Student: The site I'm looking at has a glutamate on one of its strands, a charged side chain right beside a methionine and a leucine. It belongs to a virion structural protein from Salacisavirus pssm2, possibly just one domain of it, and the binder is a nanobody.

Target: MQAVFTTNITIYTGTDFAQTFVLEDTQSNSVMNLNDYTGCAQLKRFESSTKTADFAISFASDRNTGRLSIEMLESVTSTLKPGKYFYDLLLNSPNGTTTRVVEGVALVKKSVTRL

Starting binder: QVQLVESGGGLVQAGGSLRLSCAASESIRRFYAMGWFRQAPGPEREFVATIWSILGNTYYRNSVKGRFTISRDNAKNTVYLQMNNMKPEDTAVYYCAALGGYLGDGPEYYDYWGQGTQVTVSS

Here is the predicted structure of the unmutated complex.
């Protein structure tokens, strides 16, 4: 059984964003084998059902490490309005099972520096 | 409008090496990932290698792990594929591709493609 990892993230508008997670199987105390997994991660306004943006998902080269990252390019973060958002990360296993593995609040803040 | 231009293809003997280059018309840091795909006669286009821009993660098709290395030079807006210990089954047209928006992680989601460069490995 896989536990949902709840964590909050901060996204600064106008910057690239990346956050790495290490996923573990709570029954075995070992990292997940992510071979042949796919995933989807989305950012939504807390009070809205409409998707605001997608995160890209980047799996580590060695899928046996349980490591993956959610990423958002500066060109996308520049379009976000500051505020409180909700995000999650769903994985699709090679056998067709879909599970939520990460969730939390995303705080979108305006960058002080302008590029 | 993004343009990708491959170079470095050609004929190589089995066991030999080639280095492919892909020059982008824009900063490669503007893409989530860049990579290489190949198409041999008969089979569909297949994934070879990708490099992701923010964290630098790399991915390889199992059959090329340990033989091929993807790398990048952000200052030159160029991605490279070093191909060592080449085999006849590596013969294909090699395409550079870039992932500009993220709709999924499969090869069908790559937005920009080069024209391809032929790589031929003789016995």
């Amino acid at each position: 059984m896989q536990a949902v990892f709840t964590t909050n993230i901060t996204i600064y508008t106008g910057t690239d964003f990346a956050q790495t997670f290490v996923l573990e199987d709570t029954q075995s105390n070992s990292v997940m084998n992510l071979n042949d997994y796919t995933g989807c991660a989305q950012l939504k306004r807390f009070e809205s059902s409409t998707k605001t943006a997608d995160f890209a998902i980047s799996f580590a080269s060695d899928r046996n490490t349980g490591r993956l990252s959610i990423e958002m390019l500066e060109s996308v973060t520049s379009t976000l309005k500051p505020g409180k958002y909700f995000y999650d990360l769903l994985l699709n296993s090679p056998n067709g099972t879909t599970t939520r593995v990460v969730e939390g609040v995303a705080l979108v803040k305006k960058s002080v520096t302008r590029l | 409008q993004v343009q990708l231009v491959e170079s470095g293809g050609g004929l190589v003997q089995a066991g030999g090496s080639l280095r492919l280059s892909c020059a982008a018309s824009e900063s490669i840091r503007r893409f989530y990932a860049m990579g290489w795909f190949r198409q041999a006669p008969g089979p569909e286009r297949e994934f070879v290698a990708t490099i992701w821009s923010i964290l630098g993660n790399t991915y390889y098709r199992n059959s090329v792990k340990g033989r091929f290395t993807i790398s990048r030079d952000n200052a030159k807006n160029t991605v490279y594929l070093q191909m060592n210990n080449m085999k006849p089954e590596d013969t294909a047209v090699y395409y550079c591709a870039a992932l500009g928006g993220y709709l999924g992680d499969g090869p069908e989601y790559y937005d920009y493609w080069g024209q391809g460069t032929q790589v031929t490995v003789s016995s």

Tutor: That glutamate is Glu71, numbering sequentially along each chain rather than by an antibody scheme. The binder's Tyr32, in CDR1, lies against it, while CDR2 follows the target from Ala56 to Ser61. All structures and changes in binding here are computed, not measured.

Student: Does Y32H reduce the binder's affinity for the target?

Tutor: Yes, predicted affinity falls sharply. Tyr32 nestles against the target's Ala56, Glu71, Met72 and Leu73, and hydrogen bonds to the Leu73 backbone. With histidine, no reliable binding arrangement emerges. The smaller, more polar ring probably cannot fill that space and reach the backbone.

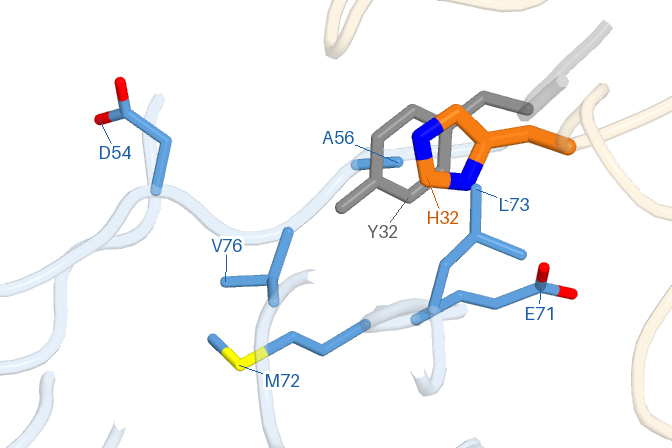
Y32H near the target's Ala56, Glu71, Met72 and Leu73, with the old side chain gray, the new one orange and target residues blue. Only one of the repeated predictions is pictured each time, with dashes for its possible hydrogen bonds; the discussion ignores those that don't recur across predictions.

Student: Would Y32W with W52V be a step backward?

Tutor: Yes, predicted binding worsens greatly, and the binder's placement becomes uncertain. Tryptophan is bulkier than Tyr32 and lacks its hydroxyl, while valine is much smaller than Trp52, which covers the target's Ala56, Ile57 and Ser58. Either could be responsible.

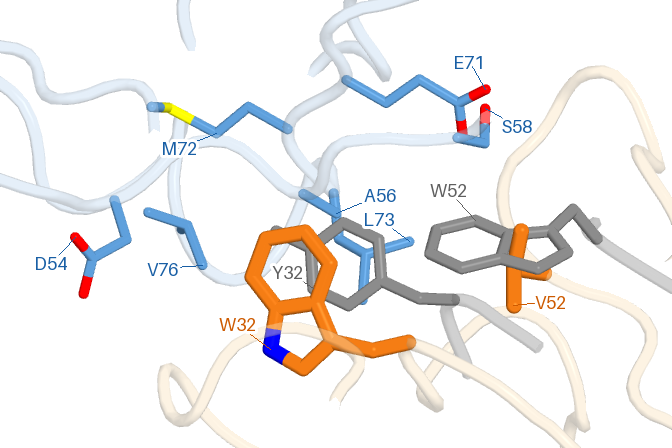
Y32W and W52V amid the target's Ala56, Ser58, Glu71 and Leu73.

Student: Is W52R with D105Y harmful or helpful to the complex?

Tutor: Helpful, by prediction, so this becomes the best design so far. Arg52 gives up tryptophan's packing against the target's Ala56 and Ile57, but keeps Ser58 and forms a salt bridge with Glu71. In CDR3, where Asp105 had no lasting contact, Tyr105 hydrogen bonds to the target's Ile57 backbone and rests against Phe59. This design alone cannot divide the credit.

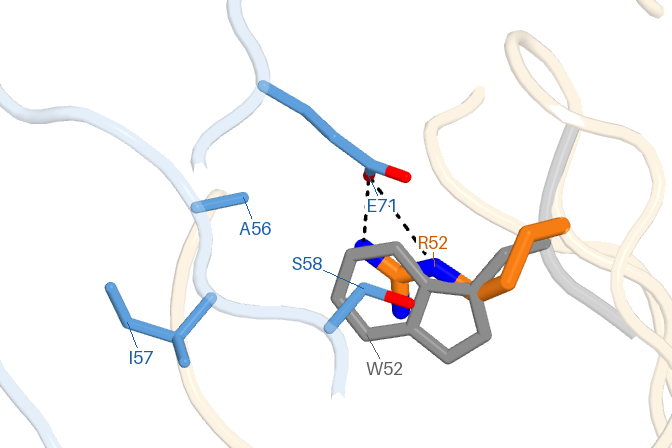
W52R beside the target's Ala56, Ile57, Ser58 and Glu71.

Student: Does R30S reduce the affinity of that design?

Tutor: Yes, computed affinity drops steeply, so Arg30 stays. Arginine and serine alike only graze the target's Leu73 from CDR1, and the contacts don't explain the loss.

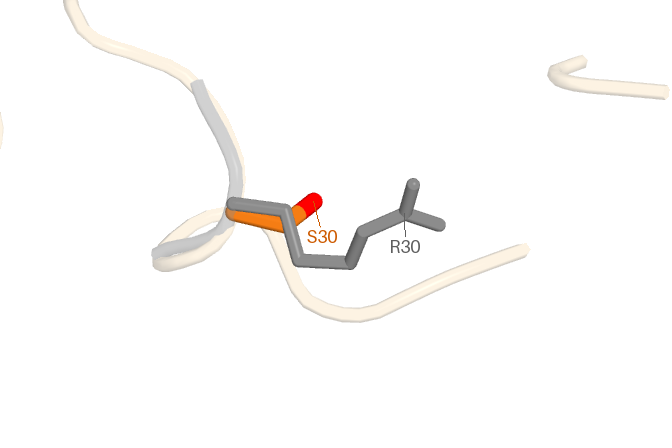
R30S, with no target residue near enough to draw.

Student: Would Y32V with L55F set the binder back?

Tutor: Yes, a long way in the prediction, with no dependable fit to the target. Valine lacks the ring and hydroxyl of Tyr32, and phenylalanine adds bulk where Leu55 meets the target's Ala18. Losing the tyrosine may be enough, though L55F isn't assessed separately.

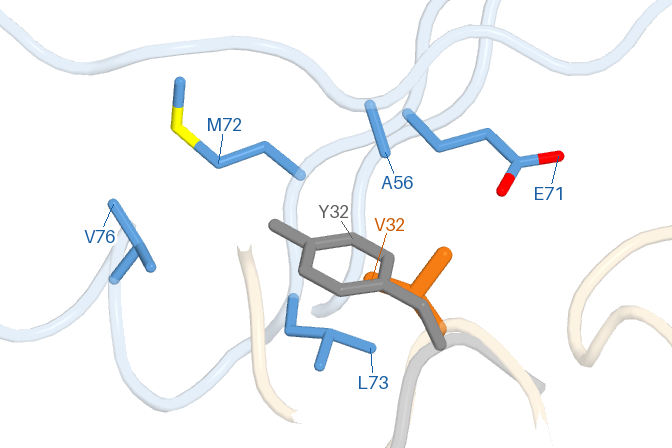
Y32V facing the target's Ala56, Glu71, Met72, Leu73 and Val76.

Student: Is Y59R with Y105M harmful or helpful?

Tutor: Very harmful in the model, which finds no convincing complex. The binder's Tyr59 lies against the target's Phe59 and Ser61 and hydrogen bonds to the Phe59 backbone, while Tyr105 also touches Phe59. Replacing both rings with flexible side chains may leave that patch poorly covered.

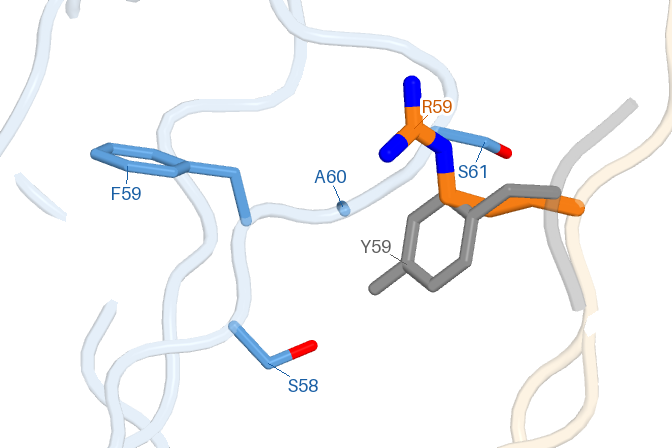
Y59R alongside the target's Ser58, Phe59, Ala60 and Ser61.

Student: Does Y105D, restoring the original aspartate, reduce affinity?

Tutor: No, predicted affinity increases, making this the best design so far. The contacts with the target's Ile57 backbone and Phe59 disappear and Asp105 replaces neither, so they don't account for the gain. But only W52R now differs from the start, which shows that the arginine helps by itself.

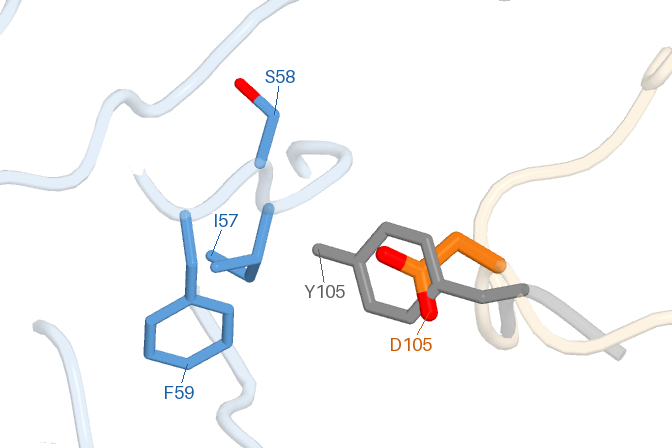
Y105D near the target's Ile57, Ser58 and Phe59.

Student: Would F31W with R52M be a step backward?

Tutor: Yes, modelled binding gets much worse. Either ring at binder position 31 just brushes the target's Leu73. Met52 still touches Ser58, but has no charge to pair with Glu71, and Tyr32 loses its packing against that glutamate too. New hydrogen bonds from the binder's Asn57 and Tyr59 to Ser58 don't compensate. I suspect the missing salt bridge, though F31W may contribute.

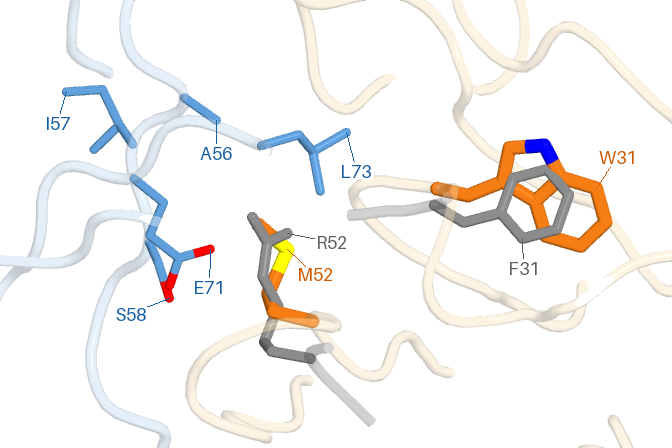
R52M and F31W with the target's Ser58, Glu71 and Leu73.

Student: Does Y32D with Y102E harm or help the complex?

Tutor: It is predicted to do great harm, leaving the binding position unresolved. Besides Tyr32, it removes Tyr102 in CDR3, which packs against the target's Asp54 and Ala56 and hydrogen bonds to Asp54. Carboxylates near the target's Asp54 and Glu71 would probably be repelled, and cannot pack as rings do.

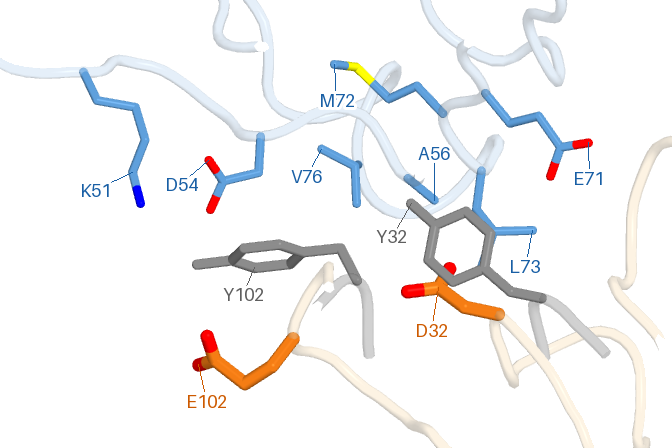
Y32D and Y102E near the target's Asp54, Ala56, Glu71 and Leu73.

Student: Does L103R with D111Q lower the affinity?

Tutor: No, computed affinity rises, and both changes are carried forward in the best design so far. Neither CDR3 position holds a persistent contact, before or after. Elsewhere, hydrogen bonds appear from the binder's Arg52 to the target's Ile57 backbone, from Asn57 to Ser58, and from the Thr58 backbone to Ser61, while Tyr102 lets go of Asp54. A reshaped loop or a more positive charge near this acidic site might be the cause, but neither change is isolated.

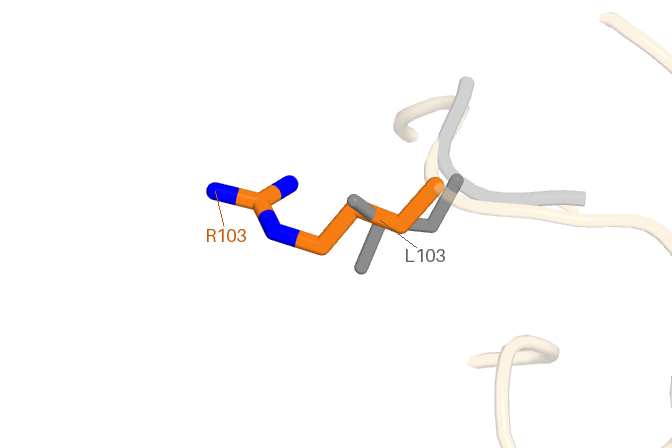
L103R, with no target residue within drawing range.

Student: Would R30S with S53L be a step backward from there?

Tutor: No, the prediction is more like standing still, so neither is kept. Binder position 30 still skims the target's Leu73, and position 53, in CDR2, makes no sustained contact with either side chain. The hydrogen bonds from the binder's Asn57 and Thr58 drop out at no evident cost.

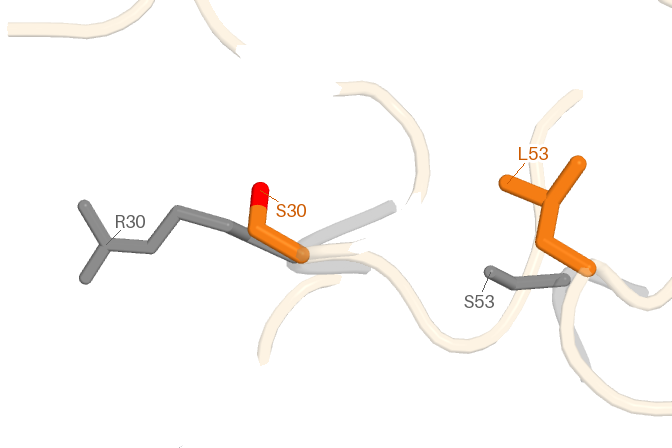
R30S and S53L, with no target residue close enough to show.

Student: Is R52Y with G100N harmful or helpful?

Tutor: Strongly harmful, as computed. Tyr52 keeps touching the target's Ser58 but loses the Glu71 salt bridge and the Ile57 backbone bond. Asn100 loses glycine's faint contact with Leu73, and the binder's Tyr32 no longer hydrogen bonds there. G100N could share the blame, but tyrosine, like methionine and tryptophan, offers Glu71 no positive charge.

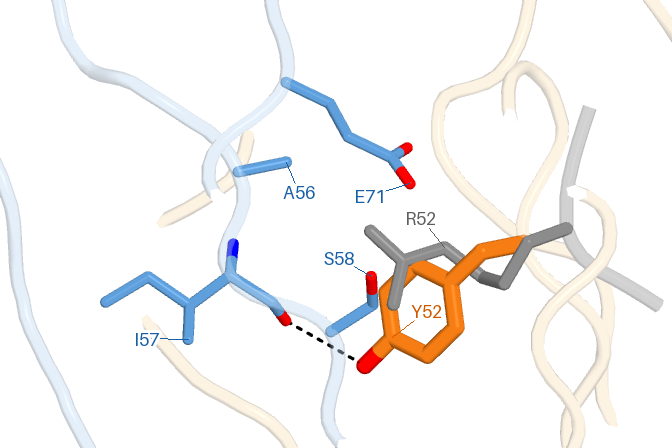
R52Y next to the target's Ala56, Ile57, Ser58 and Glu71.

Student: Does S53L alone reduce affinity?

Tutor: No, predicted affinity holds steady, and Ser53 stays. Neither serine nor leucine engages the target, so the extra hydrophobic surface seems to go unused. The binder's Asn57 and Thr58 again lose their hydrogen bonds.

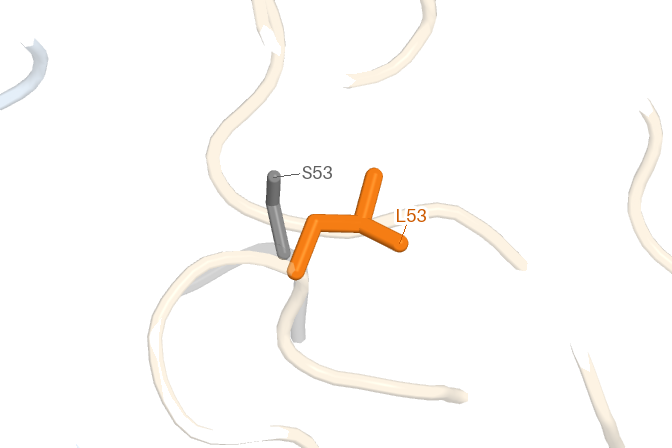
S53L, with no target residue near enough to appear.

Student: Would R30D with Y59K take the binder backward?

Tutor: Yes, far backward in the prediction, with no trustworthy placement. The binder's Tyr59 hydrogen bonds to the target's Ser58 and the Phe59 backbone, and packs against Phe59 and Ser61. Lysine probably cannot reproduce that flat contact, although the charge reversal at peripheral binder position 30 may also matter.

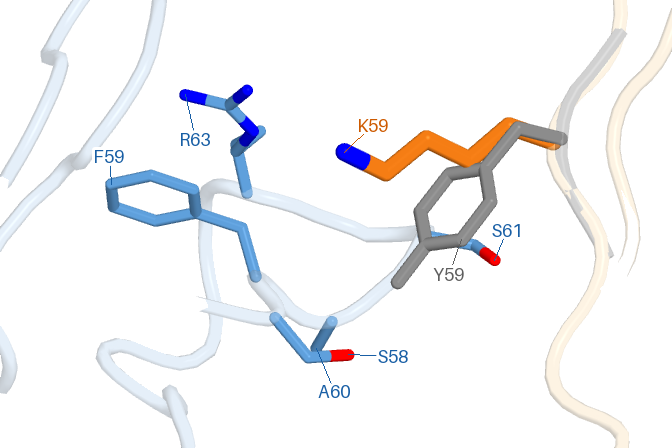
Y59K, laid onto the earlier design's pose, with the target's Ser58, Phe59, Ser61 and Arg63.

Student: Is R30S alone harmful or helpful in the best design so far?

Tutor: Neither; it is predicted to be roughly neutral and isn't adopted. The glancing contact with the target's Leu73 remains, and the binder's Thr58 loses its backbone bond to Ser61. The same change was costly in the design with Tyr105, Leu103 and Asp111, so its effect seems to depend on the rest of the binder.

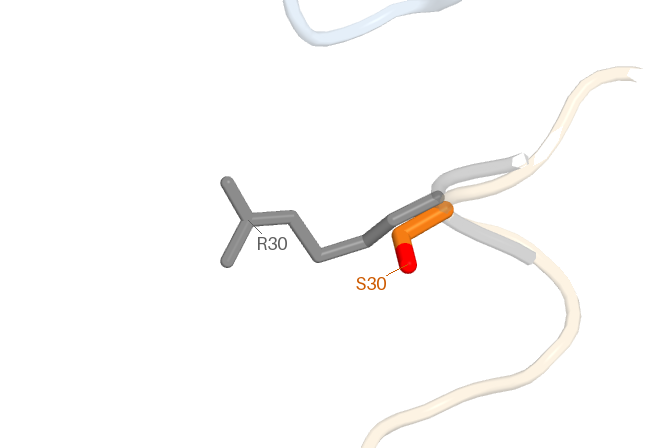
R30S, shown without target residues because none is close enough.

Student: Does Y32F with Y59E reduce affinity?

Tutor: Yes, modelled affinity decreases greatly. Phe32 touches the target's Ala56, Leu73 and Val76, but loses Glu71, Met72 and, lacking a hydroxyl, the Leu73 backbone bond. Glu59 trades the tyrosine's contacts for a salt bridge with the target's Arg63, while the binder's Arg52 loses its own with Glu71. The new charge pair apparently cannot repay these losses.

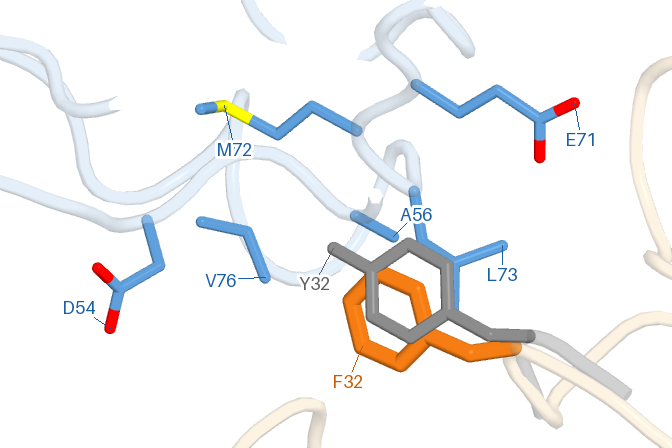
Y32F among the target's Ala56, Glu71, Met72, Leu73 and Val76.

Student: Would N57D be a step backward?

Tutor: Yes, predicted binding is much weaker. The binder's Asn57 hydrogen bonds to the target's Ser58, whereas aspartate makes no stable contact. Arg52 also loses hold of the target's Ser58 and Ile57 backbone, and Thr58 of Ser61. Other designs lose the Asn57 bond harmlessly, so the likelier problem is the negative charge, perhaps disturbing Arg52.

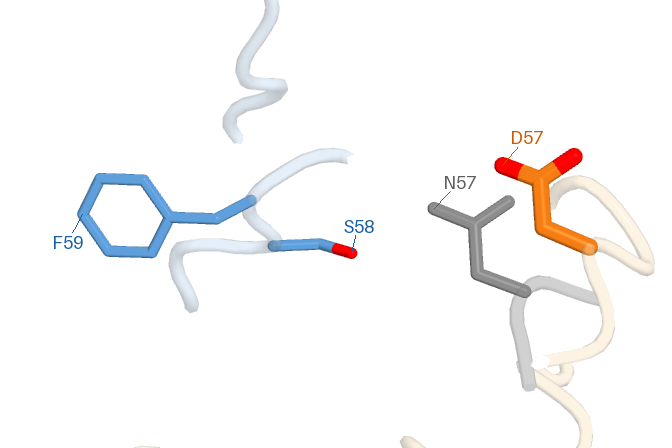
N57D beside the target's Ser58 and Phe59.

Student: Is R30S together with N57D harmful or helpful?

Tutor: Very harmful, by prediction. Ser30 stays at the fringe of the target's Leu73, Asp57 again misses Ser58, and Arg52 again loses its Ile57 backbone bond. New contacts, such as the binder's Ile54 with the target's Phe17, don't rescue it. Since R30S alone is neutral in this background, N57D is the likely cause.

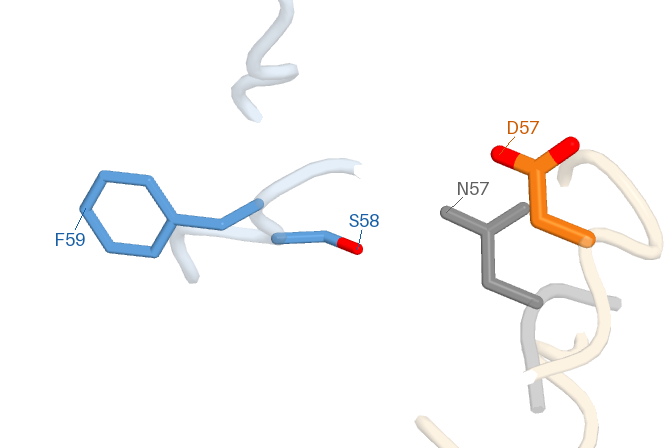
N57D, in the design that also carries R30S, near the target's Ser58 and Phe59.

Student: Which design is best overall?

Tutor: The one with W52R, L103R and D111Q. It is predicted to bind far better than the start, and its interface is modelled with confidence.

Final binder: QVQLVESGGGLVQAGGSLRLSCAASESIRRFYAMGWFRQAPGPEREFVATIRSILGNTYYRNSVKGRFTISRDNAKNTVYLQMNNMKPEDTAVYYCAALGGYRGDGPEYYQYWGQGTQVTVSS

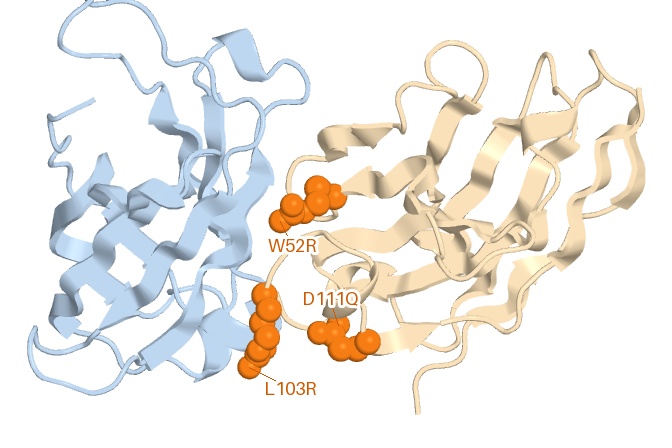
The whole final complex, with the target pale blue, the binder pale orange and side chains that differ from the start as orange spheres.

Student: What does this target want from a binder?

Tutor: The predictions favor tyrosine at binder position 32, with its ring against the target's Ala56, Glu71, Met72 and Leu73 and a hydrogen bond to the Leu73 backbone. At binder position 52 they favor arginine, which pairs with Glu71 and reaches the Ile57 backbone. At binder position 59 they favor tyrosine along the target's Ser58, Phe59 and Ser61, though its replacements always come with another change.

Around these, the binder's neutral Asn57 meets the target's Ser58, Tyr102 covers Ala56 and Ile57, Ile54 touches Asp16, Glu71 and Leu73, and Leu55 rests on Ala18. Arg103 and Gln111 are favored as a pair, apparently indirectly. The predictions argue against replacing Tyr32 or Tyr59, removing the charge at binder position 52, or putting aspartate at binder position 57. They also warn against trusting extra contacts alone, since Tyr105 touches more of the target than Asp105 yet is computed to bind less well.